The target is the RHS repeat-associated core domain-containing protein from Fibrisoma montanum.

Target sequence: MEYDAKNRPVKESVTTAGNTSVDTYKYDGNDNIVEWSQINGAVVETMNYDNKANYAKIANLPMPIAEAYYMGANNAVGGTYFDRTHTPQNAVIKFELTYDTEGKMEKAARYVDNKLINTVTYNYERY

Starting nanobody, numbered sequentially along the chain: QVQLVESGGGLVQPGRSLRLSCAASGYDVSFGSSAWYRQAPGKQRELVASIAIYGSTNYADSVKGRFTISRDNGKNTVYLQMNSLKPEDTAVYYCNVRNGRYWGQGTQVTVSS

Co-folded model of the target and the binder:
Amino acid sequence: MEYDAKNRPVKESVTTAGNTSVDTYKYDGNDNIVEWSQINGAVVETMNYDNKANYAKIANLPMPIAEAYYMGANNAVGGTYFDRTHTPQNAVIKFELTYDTEGKMEKAARYVDNKLINTVTYNYERY
Amino acid sequence: QVQLVESGGGLVQPGRSLRLSCAASGYDVSFGSSAWYRQAPGKQRELVASIAIYGSTNYADSVKGRFTISRDNGKNTVYLQMNSLKPEDTAVYYCNVRNGRYWGQGTQVTVSS
């Protein structure tokens, strides 16, 4: 694992099935990952964020995501996905985040090219 | 901690079918591509089938038309349906998820008369 001057991970070497691949990460000024490259650039994801506090990180909620979405200060709301091993190679990612009347995250819905892929719903109990 | 549990392997006669399952925990399979690889004794591990996050699939020429990869996001499980099995399909089958980052322990498939 290699780190930048802010002690953020920027490069990880992963060995699987006898092959070494490299994952790389780029950040914005709020420690959000804005680009994640996997398998020596065979797969690249870019990510866009809102300006709200990362609710899942602050509340320690389970997110149905790669660990990249937990690292930054804000919530991922979309991005692009490139995969040179499949056709089509490019896709648009969108998250729809909904909040209850108390401002707590209620639902995170993930779309790829406008197709709903998964949804996480949060239920809170008062005790 | 990510765990992959493969099942469905076994000994079968040529022409029969098997369905492999790869149940994931600690990682949501909808966030990356998933694949099945196989390795026969004395051979290199080879890609059998893959499925992208948007559902498109690729197959090795040797299995095209006989094998089908699928993914059930609700069960967090990746499947390989193997039809018209041949002795040449004998191998340990491995699933992987998250674009090759996580691997299962493998399940043996033996096709023999």
């Amino acid at each position: 694992m290699e780190y930048d001057a802010k002690n953020r991970p920027v490069k990880e070497s992963v060995t699987t099935a006898g092959n070494t691949s490299v994952d790389t990460y780029k950040y914005d000024g709020n420690d959000n990952i804005v680009e994640w490259s996997q398998i020596n650039g065979a797969v690249v994801e870019t990510m866009n964020y809102d300006n709200k506090a990362n609710y899942a990180k602050i509340a320690n909620l389970p997110m149905p995501i790669a660990e990249a979405y937990y690292m930054g200060a804000n919530n991922a709301v979309g991005g692009t996905y490139f995969d040179r091993t499949h056709t089509p190679q490019n896709a648009v990612i969108k998250f729809e985040l909904t909040y209850d009347t108390e401002g707590k995250m209620e639902k995170a819905a993930r779309y790829v090219d406008n197709k709903l892929i998964n949804t996480v719903t949060y239920n809170y109990e008062r005790y | 901690q990510v765990q992959l549990v493969e099942s469905g392997g076994g000994l079968v006669q040529p022409g029969r079918s098997l369905r492999l399952s790869c149940a994931a925990s600690g990682y949501d399979v909808s966030f990356g591509s998933s694949a099945w690889y196989r390795q026969a004794p004395g051979k290199q591990r080879e890609l059998v089938a893959s499925i992208a996050i948007y559902g498109s699939t690729n197959y090795a020429d040797s299995v095209k038309g006989r094998f089908t990869i699928s993914r059930d996001n609700g069960k967090n499980t990746v499947y390989l349906q193997m039809n018209s099995l041949k002795p040449e399909d004998t191998a340990v089958y491995y699933c992987n998820v998250r674009n090759g980052r996580y691997w299962g322990q493998g399940t043996q498939v033996t096709v023999s008369s």

All the structures and binding outcomes here were computed, and none has been measured.

## Design 1: positions 31, 50 and 56

The first design changed the binder's phenylalanine 31 to arginine, serine 50 to glycine and serine 56 to arginine. The predicted effect on affinity was severely detrimental. Phe31, in CDR1, had rested against the target's Pro64, Ile65, Phe95, Arg110 and Asn118. In CDR2, Ser50 had hydrogen-bonded to the target's His86, and Ser56 to its Thr87 backbone. The variant could not be placed reliably on the target, and the damage could not be assigned to any one substitution. The starting nanobody remained the current lead.

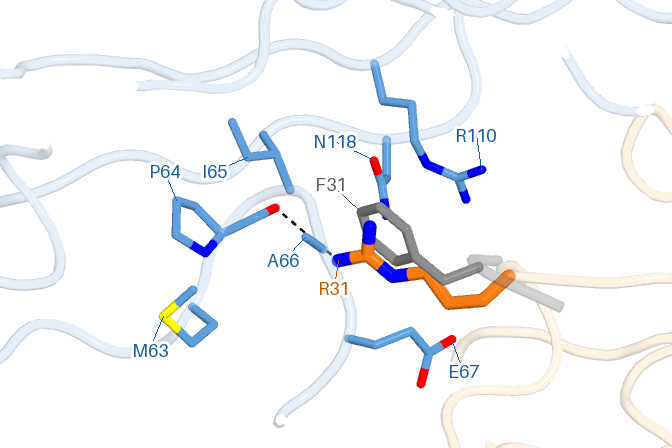
Phenylalanine 31 to arginine, with the old side chain in gray, the new one in orange and target residues, including Pro64, Ile65 and Arg110, in blue. The close-ups each come from a single predicted structure, whose polar contacts are dashed; only those that persist from model to model count as bonds in the text.

## Design 2: position 31

For phenylalanine 31 to asparagine alone, predicted binding was far lower. Again there was no trustworthy model of the complex. A small polar amide probably could not replace an aromatic ring on this largely hydrophobic patch.

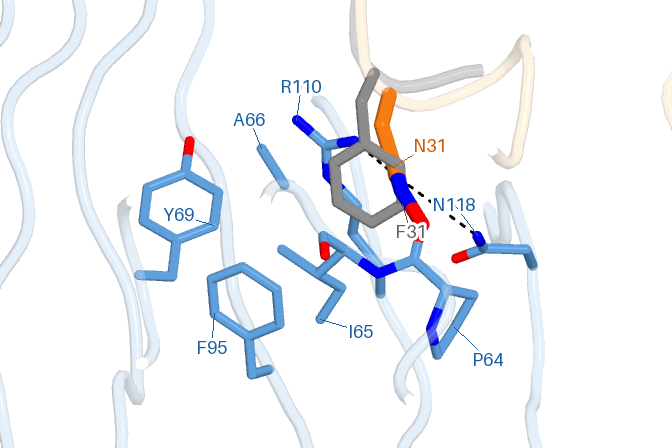
Phenylalanine 31 to asparagine, with the target's Pro64, Ile65 and Phe95.

## Design 3: positions 30, 31 and 33

Changing serine 30 to threonine, phenylalanine 31 to tyrosine and serine 33 to arginine, all in CDR1, was predicted to enhance affinity. Thr30 kept serine's hydrogen bonds to the target's Arg110 and Asn118, bonded further with Arg110 and leaned on Ile117. Tyr31 stayed aromatic but packed only against the target's Arg110. Where Ser33 had hardly reached the target, Arg33 formed a salt bridge with its Asp83 and a hydrogen bond with Thr85.

The new polar contacts plausibly helped, though the credit belongs to the set. All three substitutions were carried forward in the new lead.

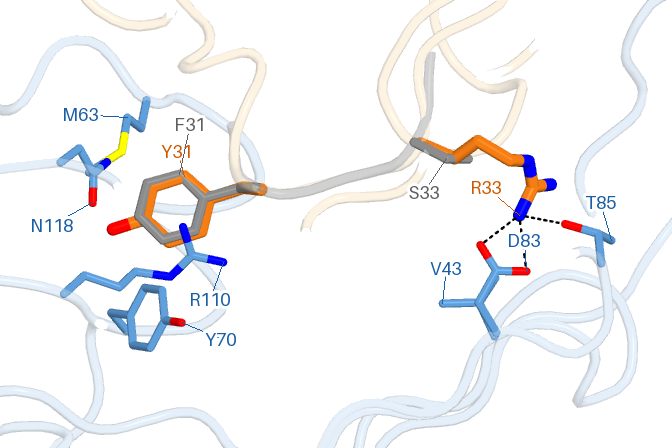
Phenylalanine 31 to tyrosine and serine 33 to arginine, with the target's Asp83, Thr85 and Arg110.

## Design 4: position 50

With serine 50 changed to aspartate, the binder was expected to bind like the current lead. Either side chain hydrogen-bonded to the target's His86, so the added charge seemed to offer nothing beyond what a hydroxyl supplied. Ser50 stayed.

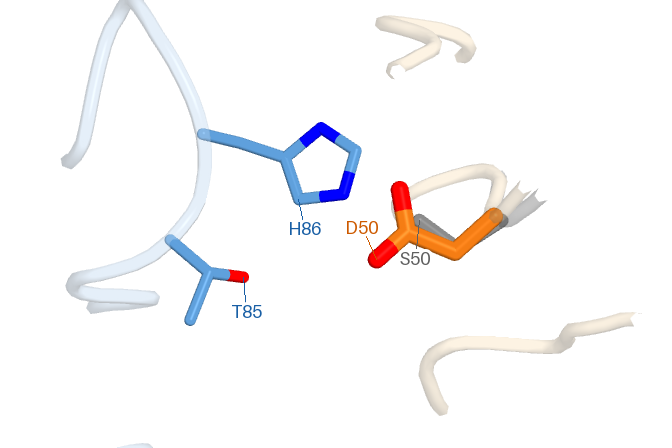
Serine 50 to aspartate, with the target's Thr85 and His86.

## Design 5: position 99

Changing asparagine 99 to leucine in CDR3 probably made a weaker binder, according to the prediction. Asn99 had hydrogen-bonded to the target's Gln38 and Tyr81 while touching Val43. Leucine lay against the target's Ile39, Ala42 and Val43, but its side chain cannot form hydrogen bonds. The binder's Arg33 also lost its salt bridge. Extra hydrophobic contact apparently did not repay these losses, and Asn99 was kept.

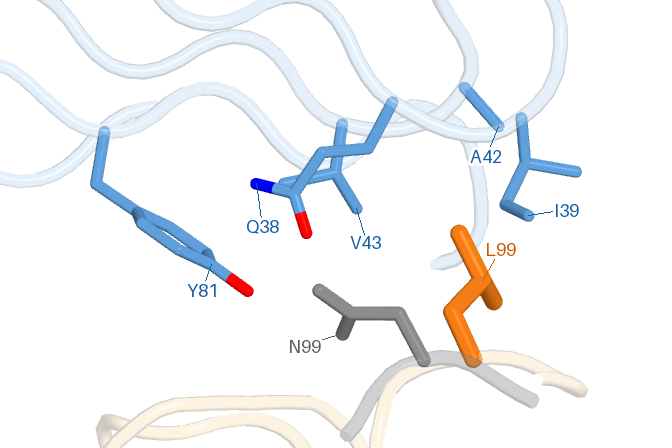
Asparagine 99 to leucine, with the target's Gln38, Val43 and Tyr81.

## Design 6: position 57

No effect on affinity was expected from threonine 57 to serine. Both versions of this CDR2 residue merely grazed the target's His86. The neighboring binder residue, Ser56, lost a hydrogen bond to that histidine at no evident cost, and the lead was unchanged.

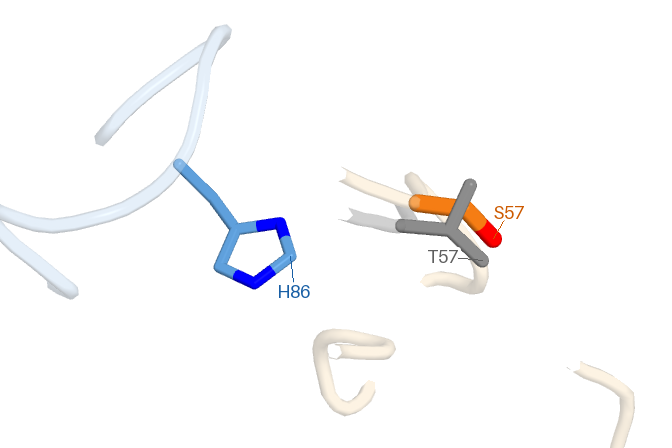
Threonine 57 to serine, with the target's His86.

## Design 7: position 98

For arginine 98 to tryptophan in CDR3, computed binding was higher. Arg98 had formed a salt bridge with the target's Glu67 in the starting complex, but in the current lead it only lay against Trp36. Tryptophan kept that contact and also reached the target's Ile65 and Ala66. A broad indole ring likely suited this nonpolar surface better than a flexible, charged chain. Trp98 joined the lead.

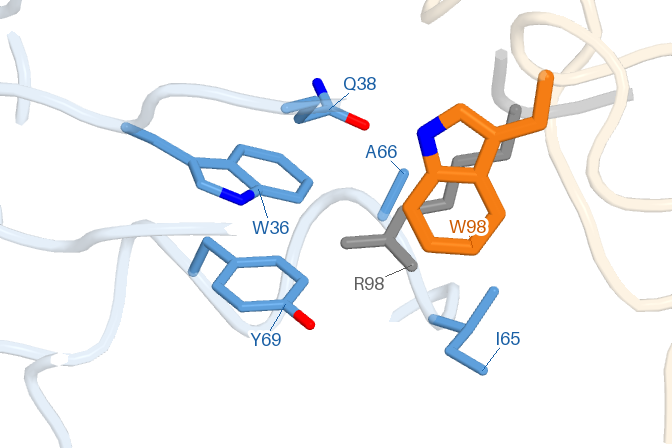
Arginine 98 to tryptophan, with the target's Trp36, Ile65 and Ala66.

## Design 8: position 54

With tyrosine 54 changed to asparagine in CDR2, the binder was predicted to bind better than the current lead. Tyrosine had covered the target's Tyr81, Pro88 and Ala91 and hydrogen-bonded to the Pro88 backbone. Asparagine instead sat against the target's Val112 and Asp113, hydrogen-bonding to Asp113 and, through its own backbone, to Lys115.

Nearby, the binder's Ile53 gained contact with the target's Ala91 and Ile93, while the binder's Asn58 moved its hydrogen bond from the target's Thr85 backbone to that of Thr87. Although the binder's Ser56 gave up some contacts, the smaller residue may have let the whole loop settle more favorably. Asn54 was carried forward.

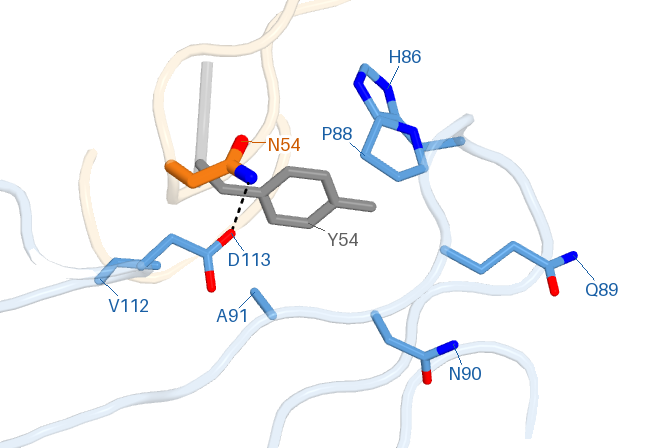
Tyrosine 54 to asparagine, with the target's Pro88, Val112 and Asp113.

## Design 9: position 56

Serine 56 to isoleucine reduced predicted affinity. Isoleucine preserved the backbone hydrogen bond to the target's His86 and touched Pro88, but lost the hydroxyl's bond to His86. That bond had vanished harmlessly in design 6, so fitting a bulky nonpolar group here may have been part of the cost. Ser56 stayed.

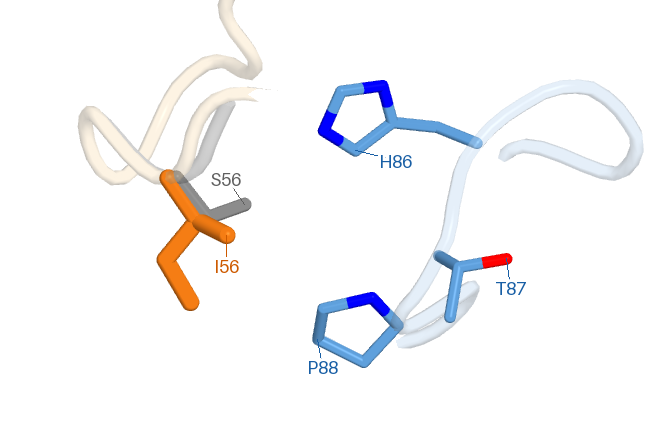
Serine 56 to isoleucine, with the target's His86, Thr87 and Pro88.

## Design 10: position 58

Changing asparagine 58 to tyrosine probably weakened binding, as modelled. Asn58 had nestled against the target's His86 and Thr87 and hydrogen-bonded to the Thr87 backbone, whereas tyrosine only brushed Thr87. The binder's Ala52 and Ser56 also lost their hold on the target's His86, suggesting that the large ring disturbed this stretch of CDR2. The substitution was dropped.

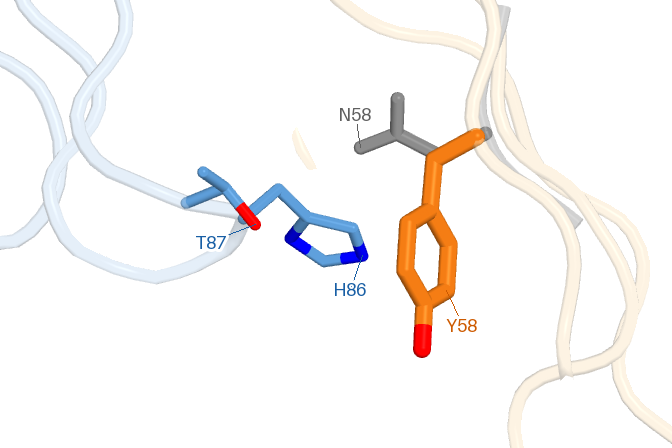
Asparagine 58 to tyrosine, with the target's His86 and Thr87.

## Design 11: position 53

The computed effect of isoleucine 53 to asparagine was strongly detrimental. This CDR2 isoleucine had fitted among the target's Tyr81, Ala91, Ile93 and Val112, of which asparagine retained only Tyr81. The side chains are similar in size, so the likely problem was placing a polar amide in a hydrophobic cluster. The lead kept Ile53.

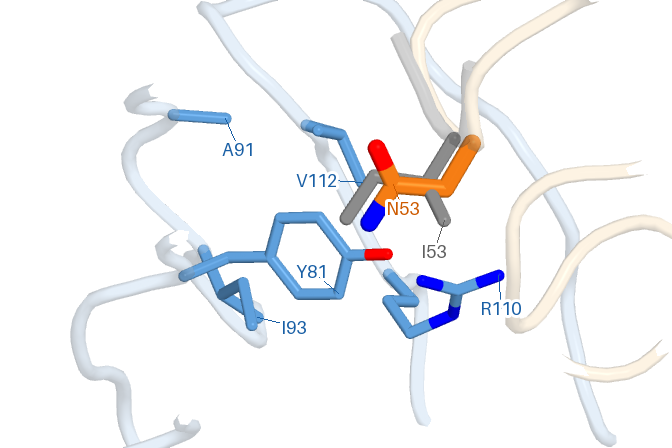
Isoleucine 53 to asparagine, with the target's Tyr81, Ala91, Ile93 and Val112.

## Design 12: positions 31, 33 and 52

For tyrosine 31 to phenylalanine, arginine 33 to asparagine and alanine 52 to serine together, predicted binding held steady. In the current lead, Tyr31 touched the target's Ala66, Glu67, Tyr70 and Arg110; phenylalanine kept only Arg110. Asn33 gave up the salt bridge but hydrogen-bonded to the target's Tyr81, Asp83 and Thr85. Ser52 rested on the target's His86, as alanine had.

The binder also shifted on the target, making and breaking hydrogen bonds elsewhere. Gains and losses may have cancelled, and the lead was unchanged.

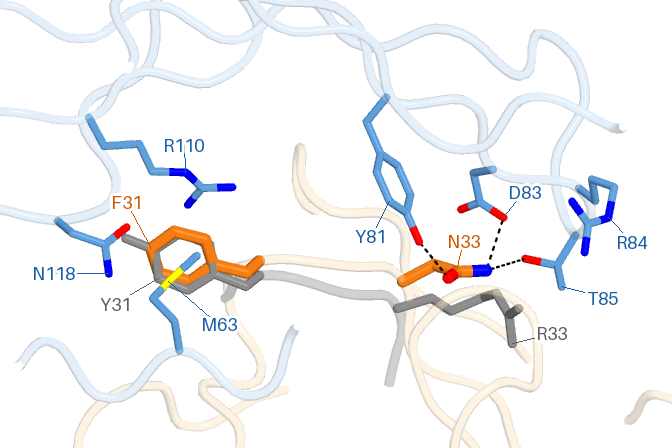
Tyrosine 31 to phenylalanine and arginine 33 to asparagine, with the target's Tyr81, Asp83, Thr85 and Arg110.

## Design 13: positions 30, 33 and 100

Combining threonine 30 to aspartate, arginine 33 to aspartate and glycine 100 to histidine sharply reduced predicted affinity. In the lead, Thr30 engaged the target's Arg110, Ile117 and Asn118, Arg33 paired with the target's Asp83, and Gly100 in CDR3 skimmed the target's Thr16. Repulsion between the new Asp33 and the target's Asp83 was a reasonable suspect, but with three substitutions and no dependable bound structure, the cause remained open. None was kept.

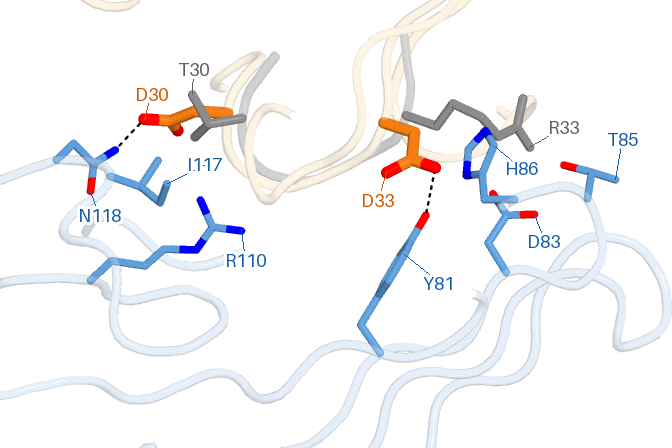
Arginine 33 to aspartate and threonine 30 to aspartate, with the target's Asp83, Thr85, Arg110 and Asn118.

## Design 14: position 58

With asparagine 58 changed to lysine, the binder was modelled as binding much like the current lead. Lysine stayed against the target's His86 and hydrogen-bonded to the backbone of Thr85 in place of Thr87. Unlike tyrosine, this flexible chain could apparently still find a backbone partner. With no clear gain, Asn58 stayed.

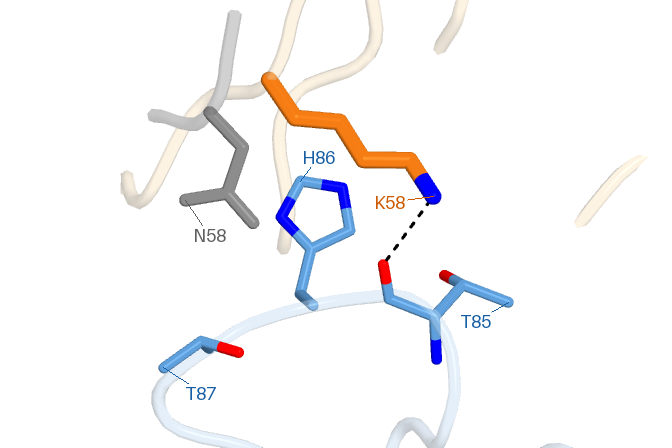
Asparagine 58 to lysine, with the target's Thr85, His86 and Thr87.

## Design 15: position 53

Isoleucine 53 to arginine probably made a much weaker binder, by the prediction. Arginine reached the target's Glu45 for a salt bridge and still touched Tyr81 and Ile93, but lost Ala91 and Val112. The binder's Asn54 and Asn58 shed contacts too. A new charge pair seemed a poor exchange for a snug hydrophobic fit, and Ile53 was retained.

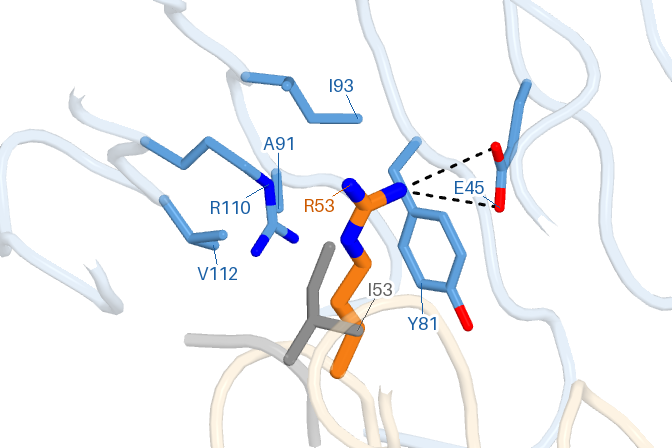
Isoleucine 53 to arginine, with the target's Glu45, Tyr81, Ile93 and Val112.

## Design 16: positions 54, 56 and 101

This design changed asparagine 54 to arginine, serine 56 to threonine and arginine 101 to histidine. The expected effect on affinity was highly detrimental. Arg54 formed a salt bridge with the target's Asp113 but traded Val112 and Lys115 for Pro88 and Asn90. Thr56 lost serine's hydrogen bonds to the target's His86. In CDR3, His101 replaced a salt bridge to the target's Asp23 with a hydrogen bond, and exchanged bonds to Thr16 and Gln38 for packing against Val14, Gln38 and Ile39.

The binder's Ile53 also lost the contacts gained in design 8. Any of these changes could have contributed, and the lead stood.

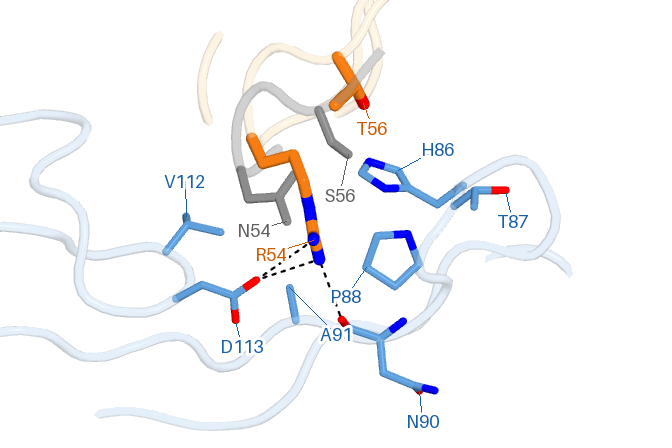
Asparagine 54 to arginine and serine 56 to threonine, with the target's His86, Pro88, Asn90 and Asp113.

## Design 17: position 31

For tyrosine 31 to arginine, computed binding was lower. Tyrosine had spanned the target's Ala66, Glu67, Tyr70 and Arg110. Arginine formed a salt bridge with the target's Glu45, hydrogen-bonded to Tyr69 and lay along Tyr69 and Tyr70, but brought its positive charge close to Arg110. That repulsion and the missing ring probably outweighed the gains, so Tyr31 stayed.

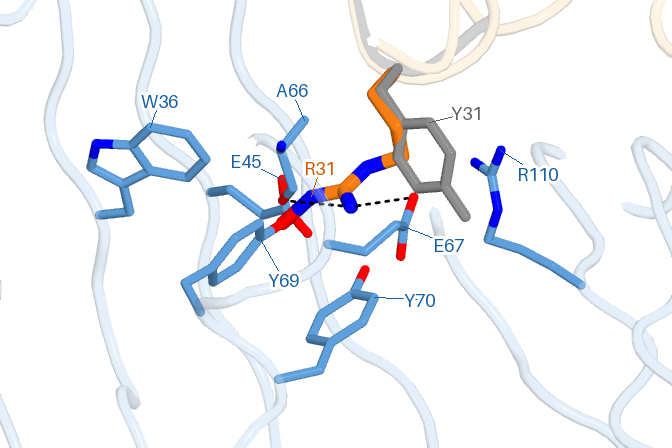
Tyrosine 31 to arginine, with the target's Glu45, Tyr69, Tyr70 and Arg110.

## Design 18: position 33

Arginine 33 to methionine was predicted to reduce affinity. Methionine still touched the target's His86 but lost the salt bridge to Asp83 and the hydrogen bond to Thr85. The binder's Ser56 lost its hydrogen bonds as well. Length without a polar tip was apparently not enough, and Arg33 was kept.

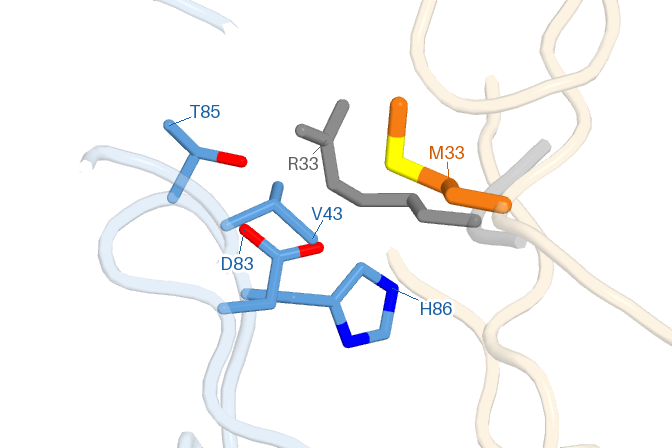
Arginine 33 to methionine, with the target's Asp83, Thr85 and His86.

## The final design

Design 8 was the best overall. It carried serine 30 to threonine, phenylalanine 31 to tyrosine, serine 33 to arginine, tyrosine 54 to asparagine and arginine 98 to tryptophan. It was predicted to bind far better than the starting nanobody, with moderate confidence in the modelled interface.

Final sequence: QVQLVESGGGLVQPGRSLRLSCAASGYDVTYGRSAWYRQAPGKQRELVASIAINGSTNYADSVKGRFTISRDNGKNTVYLQMNSLKPEDTAVYYCNVWNGRYWGQGTQVTVSS

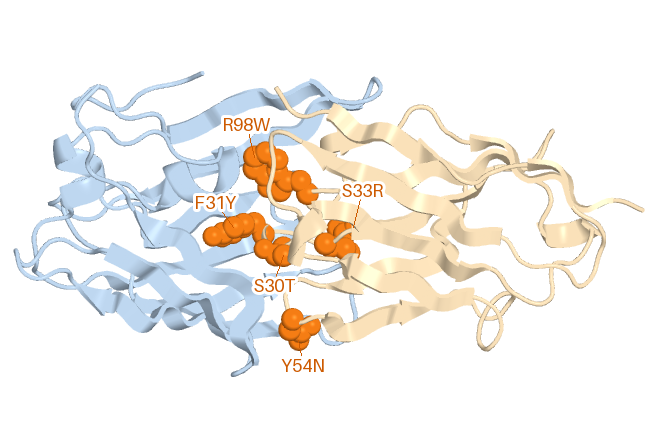
The final complex, with the target in pale blue, the binder in pale orange and the side chains that differ from the start as orange spheres.

## What this target wants

The predictions favored nonpolar anchors in each binding loop. Binder position 53 did best with isoleucine against the target's Tyr81, Ala91, Ile93 and Val112. Position 98 preferred tryptophan to arginine beside the target's Trp36 and Ile65, and position 31 favored an aromatic ring near the target's Arg110.

Around those anchors, they favored well-placed polar groups. Position 33 suited a partner for the target's Asp83 and Thr85, either arginine or possibly asparagine. Asparagine was preferred at 54, facing the target's Asp113, and at 99, facing its Gln38 and Tyr81. Along the target's loop from Thr85 to Thr87, the predictions supported serine or aspartate at 50, serine at 56 and asparagine or lysine at 58. The binder's Thr30 and Arg101 also made polar contacts, though neither was tested alone.

The predictions argued against polar or charged replacements for the binder's Ile53, losing the ring at 31, a bulky ring at 58, and nonpolar replacements at 33, 56 or 99. Even a new salt bridge did not pay when it displaced a well-fitted anchor.